User: The target is a DUF302 domain-containing protein from a Nitrospirota bacterium.

Target sequence: MNVDNDIVTGKFESESFEDFMEDITKEIQLKNYRIVKVINVDNIKMRRNLVKDLEIGFKNYKVIEFCNLFICNDMITADLRAGVFMPQRFAVYERLDDKDIFVSYLKPTAVARLFGSKKMMKAAGKMENDMKETLDAVNF

Starting binder: QKESRSRSLSGSSGSSKHHHLSKSEKKVLRKIYKSLRRQYYDVHFELQEIEANGGDNSEKIKKLRKMLKKLDIAIKKIREKMNQ

In silico complex, binder last:
Amino acid sequence: MNVDNDIVTGKFESESFEDFMEDITKEIQLKNYRIVKVINVDNIKMRRNLVKDLEIGFKNYKVIEFCNLFICNDMITADLRAGVFMPQRFAVYERLDDKDIFVSYLKPTAVARLFGSKKMMKAAGKMENDMKETLDAVNF
Amino acid sequence: QKESRSRSLSGSSGSSKHHHLSKSEKKVLRKIYKSLRRQYYDVHFELQEIEANGGDNSEKIKKLRKMLKKLDIAIKKIREKMNQ
């Protein structure tokens, strides 16, 4: 497993991080995924007065967890340990020195390759294509 | 500017401005595209909600489906322009 090959990162022009979060969330839902949770990593900013000299490496950082019930079942049925990587997620963030929005995700096919499972690879391939199309739909 | 295409990399003189979008033109197209996408998923989820309720609202369903088709066509046209 290799970060440069197995993590996809996209860069997006947007004037509003909140609008982008709505757009990408709606686009993955159009592909029949449900939003399990949005993790607000950037809530750490509310803790600045509790930890002196706290370094925060981002302006905004949220993780979108999403699931298609049948695809996730196929992944986990292929190998029960796949639950360590489920639900699937987008990391959506703004860097300190860049006003563009970034989205990163681990390729589902990299997970399937780690397990060496042809059955998992089929489900992973579908999920990976859906994630790529989601980024294409919000990519400008 | 009316430049010949025969001179691309190996024999063409200059690139045609008709094939390249300026930064300003790309920005305008991005705004239009984003607006159309937002209209599309708003209409899609409204239609999905109406169909899930099972009501006899066939005229509104027809109207929304027609709107989705028009939006899909407009989105594809904008996407093609952006790729020029």
């Amino acid at each position: 497993m290799n970060v440069d090959n197995d993590i996809v990162t996209g860069k997006f022009e947007s004037e509003s991080f909140e609008d982008f979060m709505e757009d990408i969330t709606k686009e993955i839902q159009l592909k029949n995924y449900r939003i399990v949770k949005v993790i607000n990593v950037d809530n750490i900013k509310m803790r600045r007065n509790l930890v002196k000299d706290l370094e925060i490496g981002f302006k905004n950082y949220k993780v979108i967890e999403f699931c298609n019930l049948f695809i996730c079942n196929d992944m986990i049925t292929a190998d029960l340990r796949a639950g360590v990587f489920m639900p699937q997620r987008f990391a959506v963030y703004e860097r300190l020195d860049d006003k563009d929005i970034f989205v990163s995700y681990l390729k589902p096919t990299a997970v399937a390759r780690l397990f060496g499972s042809k059955k998992m690879m089929k489900a992973a391939g579908k999920m990976e294509n859906d994630m790529k199309e989601t980024l294409d739909a919000v990519n400008f | 500017q009316k430049e010949s295409r025969s001179r691309s990399l190996s024999g063409s003189s200059g690139s045609s401005k008709h094939h390249h979008l300026s930064k300003s033109e790309k920005k305008v197209l991005r705004k239009i595209y984003k607006s159309l996408r937002r209209q599309y998923y708003d209409v899609h989820f409204e239609l999905q909600e109406i169909e899930a309720n099972g009501g006899d609202n066939s005229e509104k369903i027809k109207k929304l489906r027609k709107m989705l088709k028009k939006l899909d066509i407009a989105i594809k046209k904008i996407r093609e322009k952006m790729n020029q």

How does this minibinder sit?

Advisor: Every structure and effect here is predicted, and nothing rests on binding measurements. On the binder's first helix, Arg30, Arg37 and Arg38 form salt bridges with target Glu13, Glu27 and Asp23, while Tyr40, Tyr41, His44 and Phe45 gather around target Leu30. Binder Arg30 and Tyr33, with Arg79 and Met82 from the second helix, meet the target's C-terminal stretch, which ends in Phe140.

User: The first round is R30M+K31E+R38K+Y40I. Arg30 holds target Glu13 and Phe140, Arg38 pairs with Asp23, Tyr40 touches Leu30, and Lys31 has no regular partner. What happens?

Advisor: It ranks far worse and cannot be placed reliably. Removing positive charge and adding an acid probably suits this acidic surface poorly.

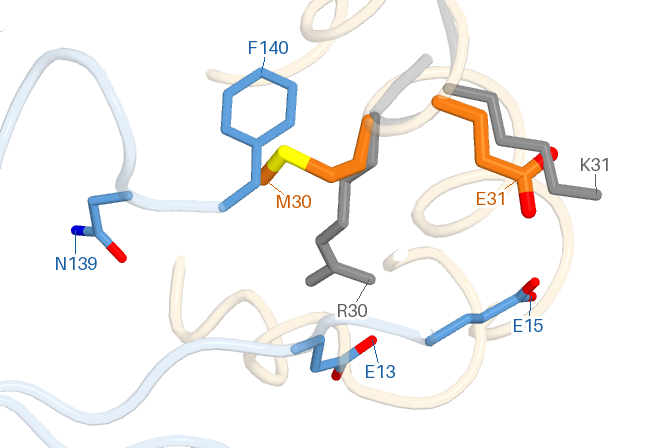
R30M and K31E overlaid on the earlier pose near target Glu13, Glu15 and Phe140, with old side chains gray, new ones orange and target residues blue. Dashes in these pictures mark polar contacts in a single prediction; some don't hold up in repeat predictions, and the text doesn't count them.

User: And L29Y+R37F? Binder Leu29 makes no lasting contact, and Arg37 pairs with target Glu27.

Advisor: The pair is predicted to bind far worse, with an uncertain pose. Phenylalanine cannot form a salt bridge, a plausible cause, though Tyr29 may contribute.

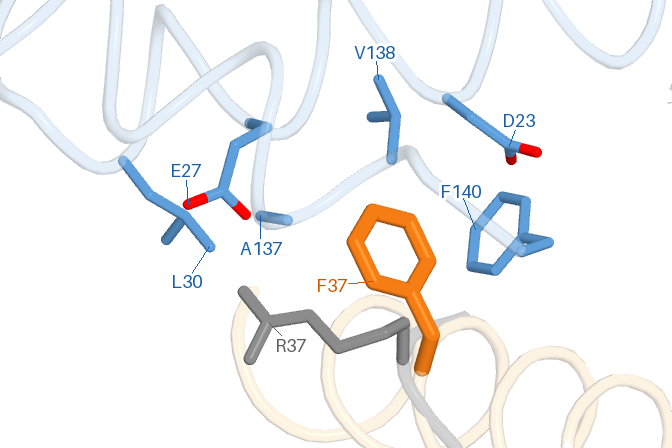
R37F with target Asp23, Glu27 and Leu30.

User: R30K+R37K+R38Q+R79F replaces the arginines facing target Glu13, Glu27, Asp23 and the backbone of Asp136 and Asn139. The result?

Advisor: It is computed to be strongly unfavorable, and no dependable pose emerges. The lysines keep their charge but glutamine and phenylalanine do not, so the combined polar losses may be too great.

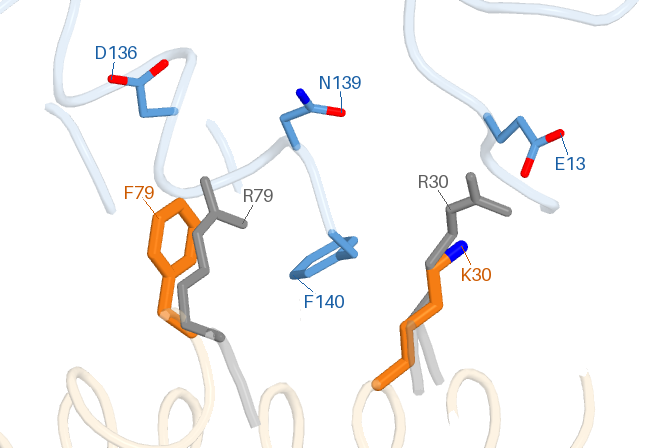
R30K and R79F with target Glu13, Asp136, Asn139 and Phe140.

User: What about R30K+K34L+R38K+F45L? The arginines pair with target Glu13 and Asp23, Lys34 is free, and Phe45 lies against Lys26, Gln29 and Leu30.

Advisor: It ranks worse. The placement is doubtful, so contacts cannot explain why.

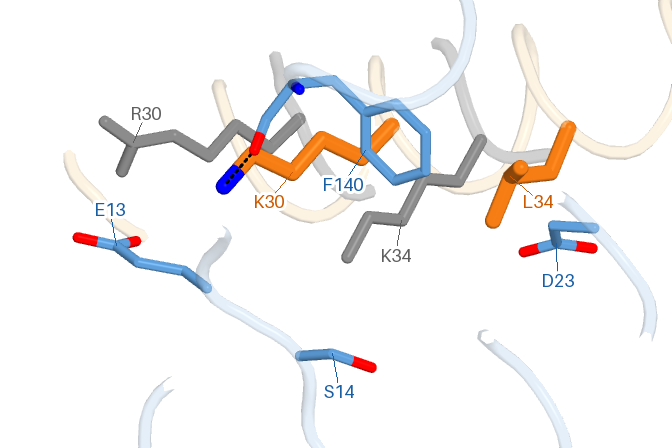
R30K and K34L with target Glu13, Asp23 and Phe140.

User: In L29I+Y33L, Leu29 has no regular partner, while Tyr33 touches target Ala137 and Phe140 and hydrogen-bonds to the Ala137 backbone. How does it fare?

Advisor: It is predicted to bind worse, without a trustworthy pose. Leucine lacks tyrosine's ring and hydroxyl, and either could matter.

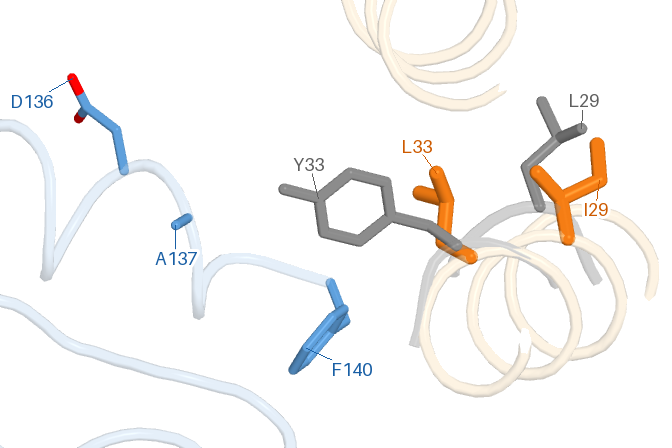
Y33L and L29I with target Asp136, Ala137 and Phe140.

User: And Y33T+R37E, changing the partners of target Ala137, Phe140 and Glu27?

Advisor: This ranks far worse, and its pose is unresolved. Threonine is probably too short to reach the Ala137 backbone, and glutamate would repel Glu27.

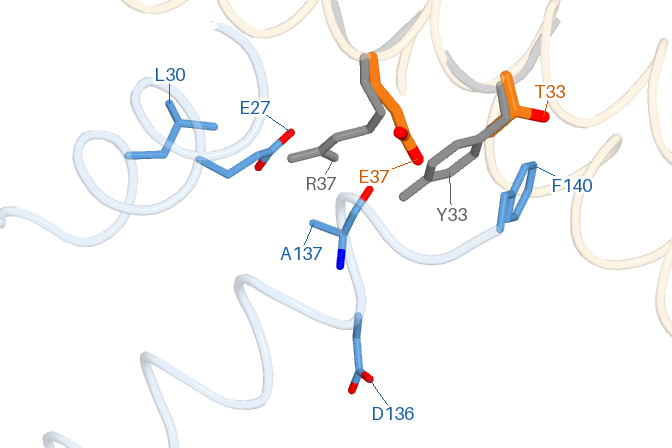
R37E and Y33T overlaid on the earlier pose, with target Glu27, Ala137 and Phe140.

User: Next is K34R+R38V+F45I+R79Q. Lys34 is free, Arg38 pairs with target Asp23, Phe45 covers the Leu30 patch, and Arg79 bonds to the Asp136 and Asn139 backbone.

Advisor: It ranks about level, so the start remains the working design. The pose shifts, and Arg34 bridges to target Asp19, Glu22 and Asp23. Val38 only grazes Lys26, Ile45 and Gln79 disengage, and binder Tyr41 loses its bond to Asp23. The new salt bridges may offset those losses.

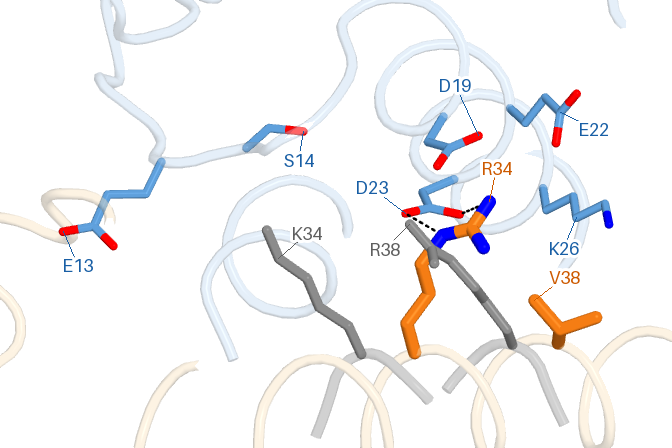
K34R and R38V with target Asp19, Glu22, Asp23 and Lys26.

User: What does G14R+M82N do? Gly14 is in a loop without stable target contact, and Met82 rests on target Phe140.

Advisor: It is predicted to bind far better and becomes the working design. Arg14 finds no regular partner, and Asn82 still touches Phe140. Elsewhere, binder Lys34 gains a salt bridge to target Asp23, Tyr41 moves its side-chain hydrogen bond from Asp23 to Glu27, and Arg79 loses its bond to Asn139. These shifts do not clearly explain so large a gain, and neither substitution can be credited alone.

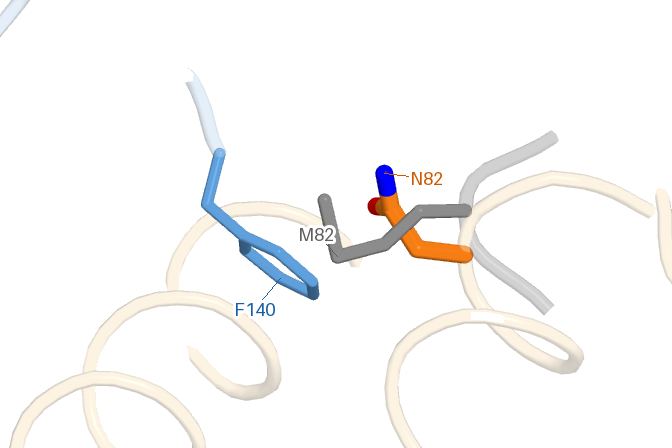
M82N beside target Phe140.

User: On that design, how about K31E+Y33H+R37K+R38H? Lys31 brushes target Glu15, Tyr33 meets Ala137 and Phe140, and the arginines pair with Glu27 and Asp23.

Advisor: The set is computed to be unfavorable. Lys37 keeps its salt bridge and His38 hydrogen-bonds to Asp23, but Glu31 sits near the like-charged Glu15, and His33 touches Phe140 without bonding to Ala137. That repulsion and the missing backbone bond are likely costs.

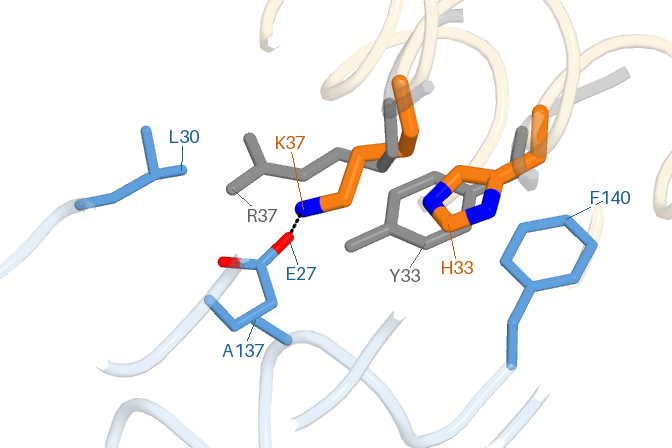
Y33H and R37K with target Glu27, Ala137 and Phe140.

User: And R30K+F45S? Arg30 grips target Glu13 and Phe140, while Phe45 lies on Lys26, Gln29 and Leu30.

Advisor: The ranking hardly moves, and the working design stays. Lys30 trades the salt bridge for a bond to the Glu13 backbone and still touches Phe140. Ser45 loses contact, while binder Tyr41 leaves target Glu27 for Gln29. Phe45 thus looks dispensable here.

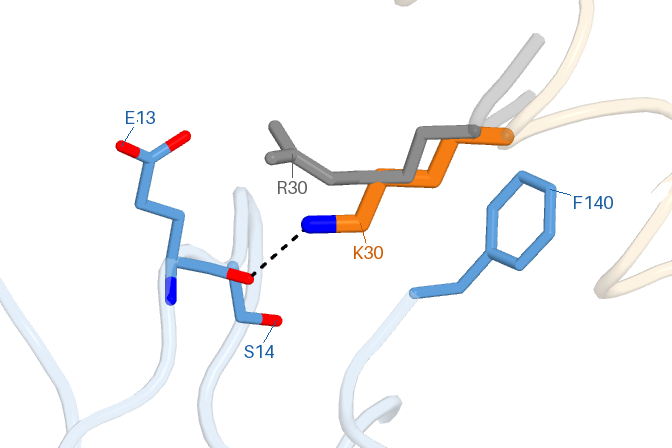
R30K with target Glu13, Ser14 and Phe140.

User: What of Y41G+Q48S? Tyr41 spans target Asp23, Lys26, Glu27 and Leu30, and Gln48 skims Asn32.

Advisor: It is predicted to bind far worse. Gly41 scarcely reaches Leu30, and Ser48 has no stable contact. Losing the broad aromatic surface is the likelier cause, and glycine may also loosen the helix.

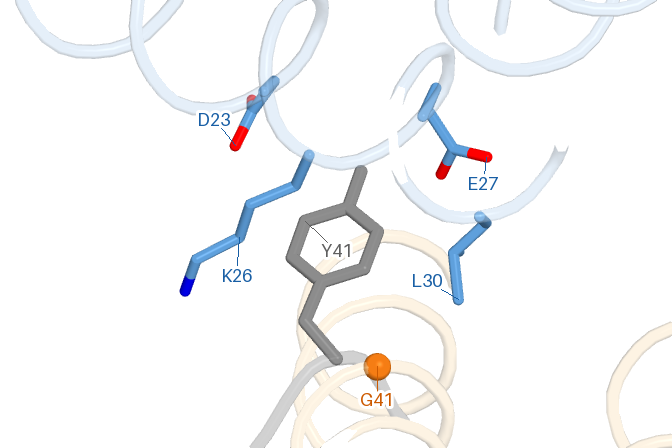
Y41G with target Asp23, Lys26, Glu27 and Leu30.

User: Then R38G+H44F+I78R+N82Q. Arg38 pairs with target Asp23, His44 touches Leu30, and Ile78 and Asn82 flank Phe140.

Advisor: It ranks far worse, with no credible placement. A glycine within a helix, or a charge replacing isoleucine beside Phe140, could be responsible.

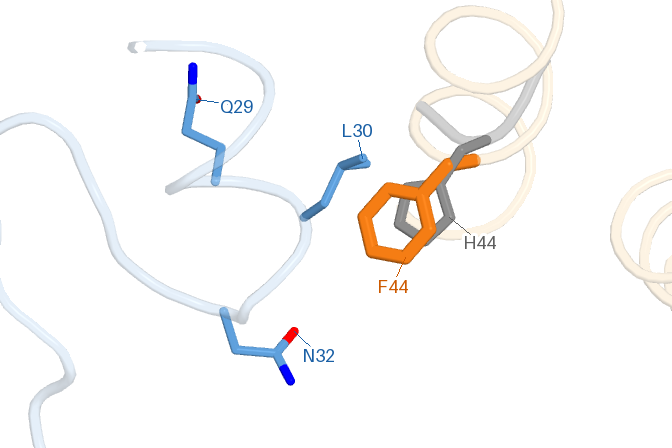
H44F with target Gln29, Leu30 and Asn32.

User: And Y33M+Y40E? Tyr33 meets target Ala137 and Phe140, and Tyr40 leans on Leu30.

Advisor: This is computed to be highly unfavorable, and the pose is unreliable. Methionine cannot donate the hydrogen bond to Ala137, and glutamate is probably a poor neighbor for the nonpolar Leu30.

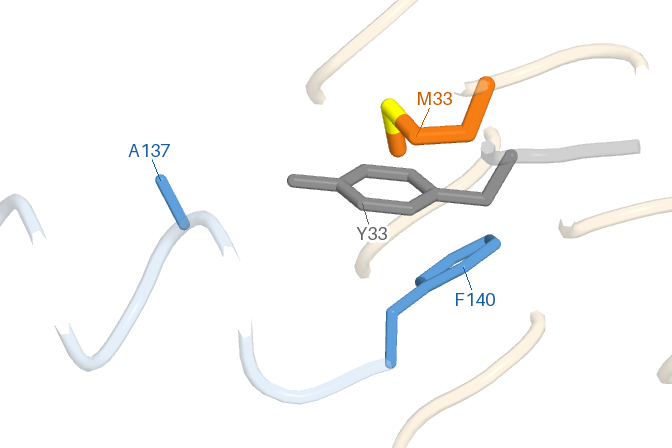
Y33M with target Ala137 and Phe140.

User: How does K31R+K34R+R38N+Y41F fare? Lys31 brushes target Glu15, Lys34 and Arg38 share Asp23, and Tyr41 stretches from Asp23 to Leu30, with hydrogen bonds to Glu27 and the Asp23 backbone.

Advisor: It ranks better and becomes the working design. Arg31 forms a salt bridge with target Glu15, which binder Lys27 now also touches, and Arg34 bridges to Asp19, Glu22 and Asp23. Asn38 hydrogen-bonds to target Lys26, and Phe41 settles on Lys26, Gln29 and Leu30. Arginine's long reach and broad charged tip probably suit the clustered acids, although no substitution is isolated.

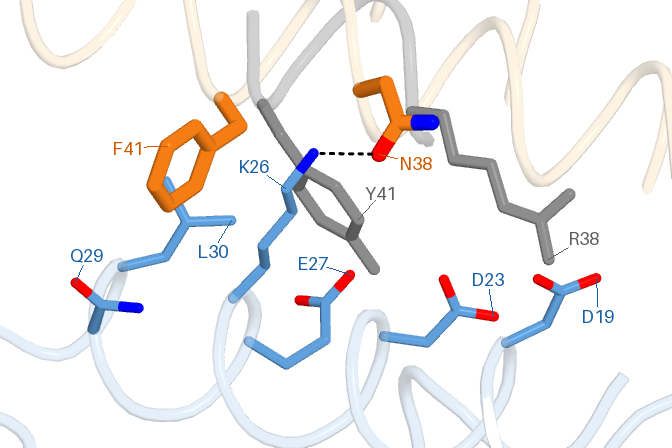
Y41F and R38N with target Asp23, Lys26, Gln29 and Leu30.

User: From there, H44F+I78V? His44 touches target Leu30, and Ile78 touches Phe140.

Advisor: It is computed to be roughly neutral and is not kept. Both contacts persist, suggesting that these positions tolerate nonpolar side chains of similar size.

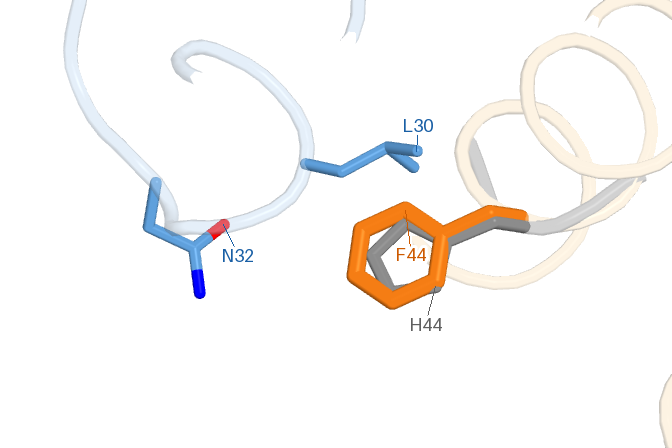
H44F with target Leu30 and Asn32.

User: What about K27R+R31H+F41Y+N82M? Binder Lys27 and Arg31 meet target Glu15, Phe41 covers the Leu30 patch, and Asn82 touches Phe140.

Advisor: It is predicted to bind worse. Arg27 takes over the Glu15 salt bridge as His31 nearly lets go, Tyr41 adds a hydrogen bond to Gln29, and binder Arg79 pairs with Asp136. Met82 still touches target Phe140, but binder Leu29 and Ile78 no longer do. Looser packing there may outweigh the added polar contacts.

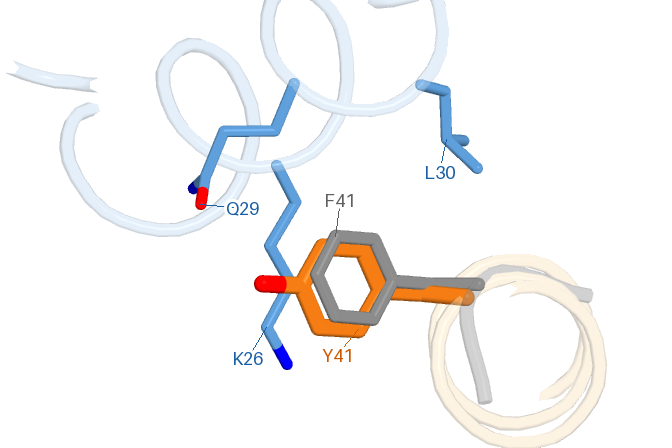
F41Y with target Lys26, Gln29 and Leu30.

User: And Q1P+E3F, in the binder's N-terminal loop, where neither residue has a regular target partner?

Advisor: It ranks about the same and is not carried forward. Pro1 stays free and Phe3 only grazes target Asp136, so this end seems to contribute little.

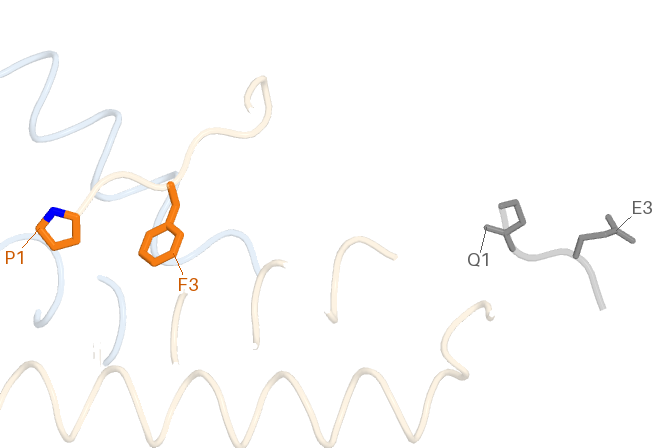
Q1P and E3F, with the old binder overlaid on the new pose and no target residue near enough to draw.

User: Which design is best overall?

Advisor: The one carrying G14R+K31R+K34R+R38N+Y41F+M82N. It is predicted to bind far better than the start, and its interface is modelled with confidence.

Final sequence: QKESRSRSLSGSSRSSKHHHLSKSEKKVLRRIYRSLRNQYFDVHFELQEIEANGGDNSEKIKKLRKMLKKLDIAIKKIREKNNQ

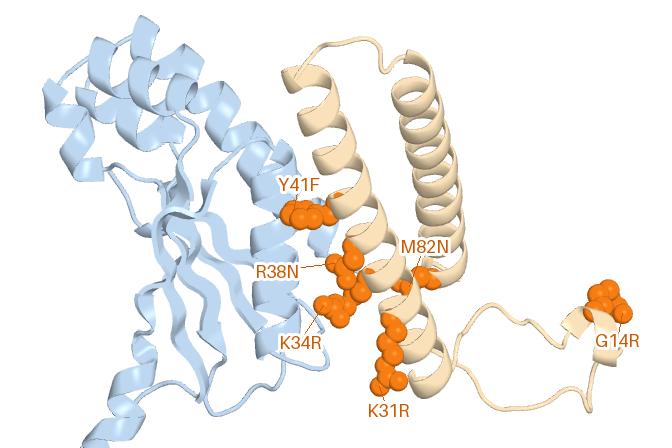
The final complex, with the target pale blue, the binder pale orange and side chains differing from the start as orange spheres.

User: So what does this target want from a binder?

Advisor: The predictions favor a helix with positive side chains facing the target's acids: binder position 30 at Glu13, 31 at Glu15, 34 at Asp19, Glu22 and Asp23, and 37 at Glu27. Arginine fills all these places in the best design, though lysine appears tolerable at 30. Position 38 need not be charged, at least with Arg34 present.

They also favor an aromatic ring at binder position 41 against target Lys26 and Leu30, with Tyr40 alongside, and tyrosine at 33 to reach the Ala137 backbone and Phe140. Binder Leu29, Ile78, Arg79 and Asn82 help surround Phe140. Arg14 and Asn82 arrive together with the largest gain and are worth keeping as a pair, while positions 1, 3, 44 and 45 look more forgiving.

Designs rank worse when they carry acids at binder positions 31, 37 or 40, glycine at 38 or 41, or any of the replacements tried for Tyr33. These all come with other substitutions, so the case for avoiding each is an inference.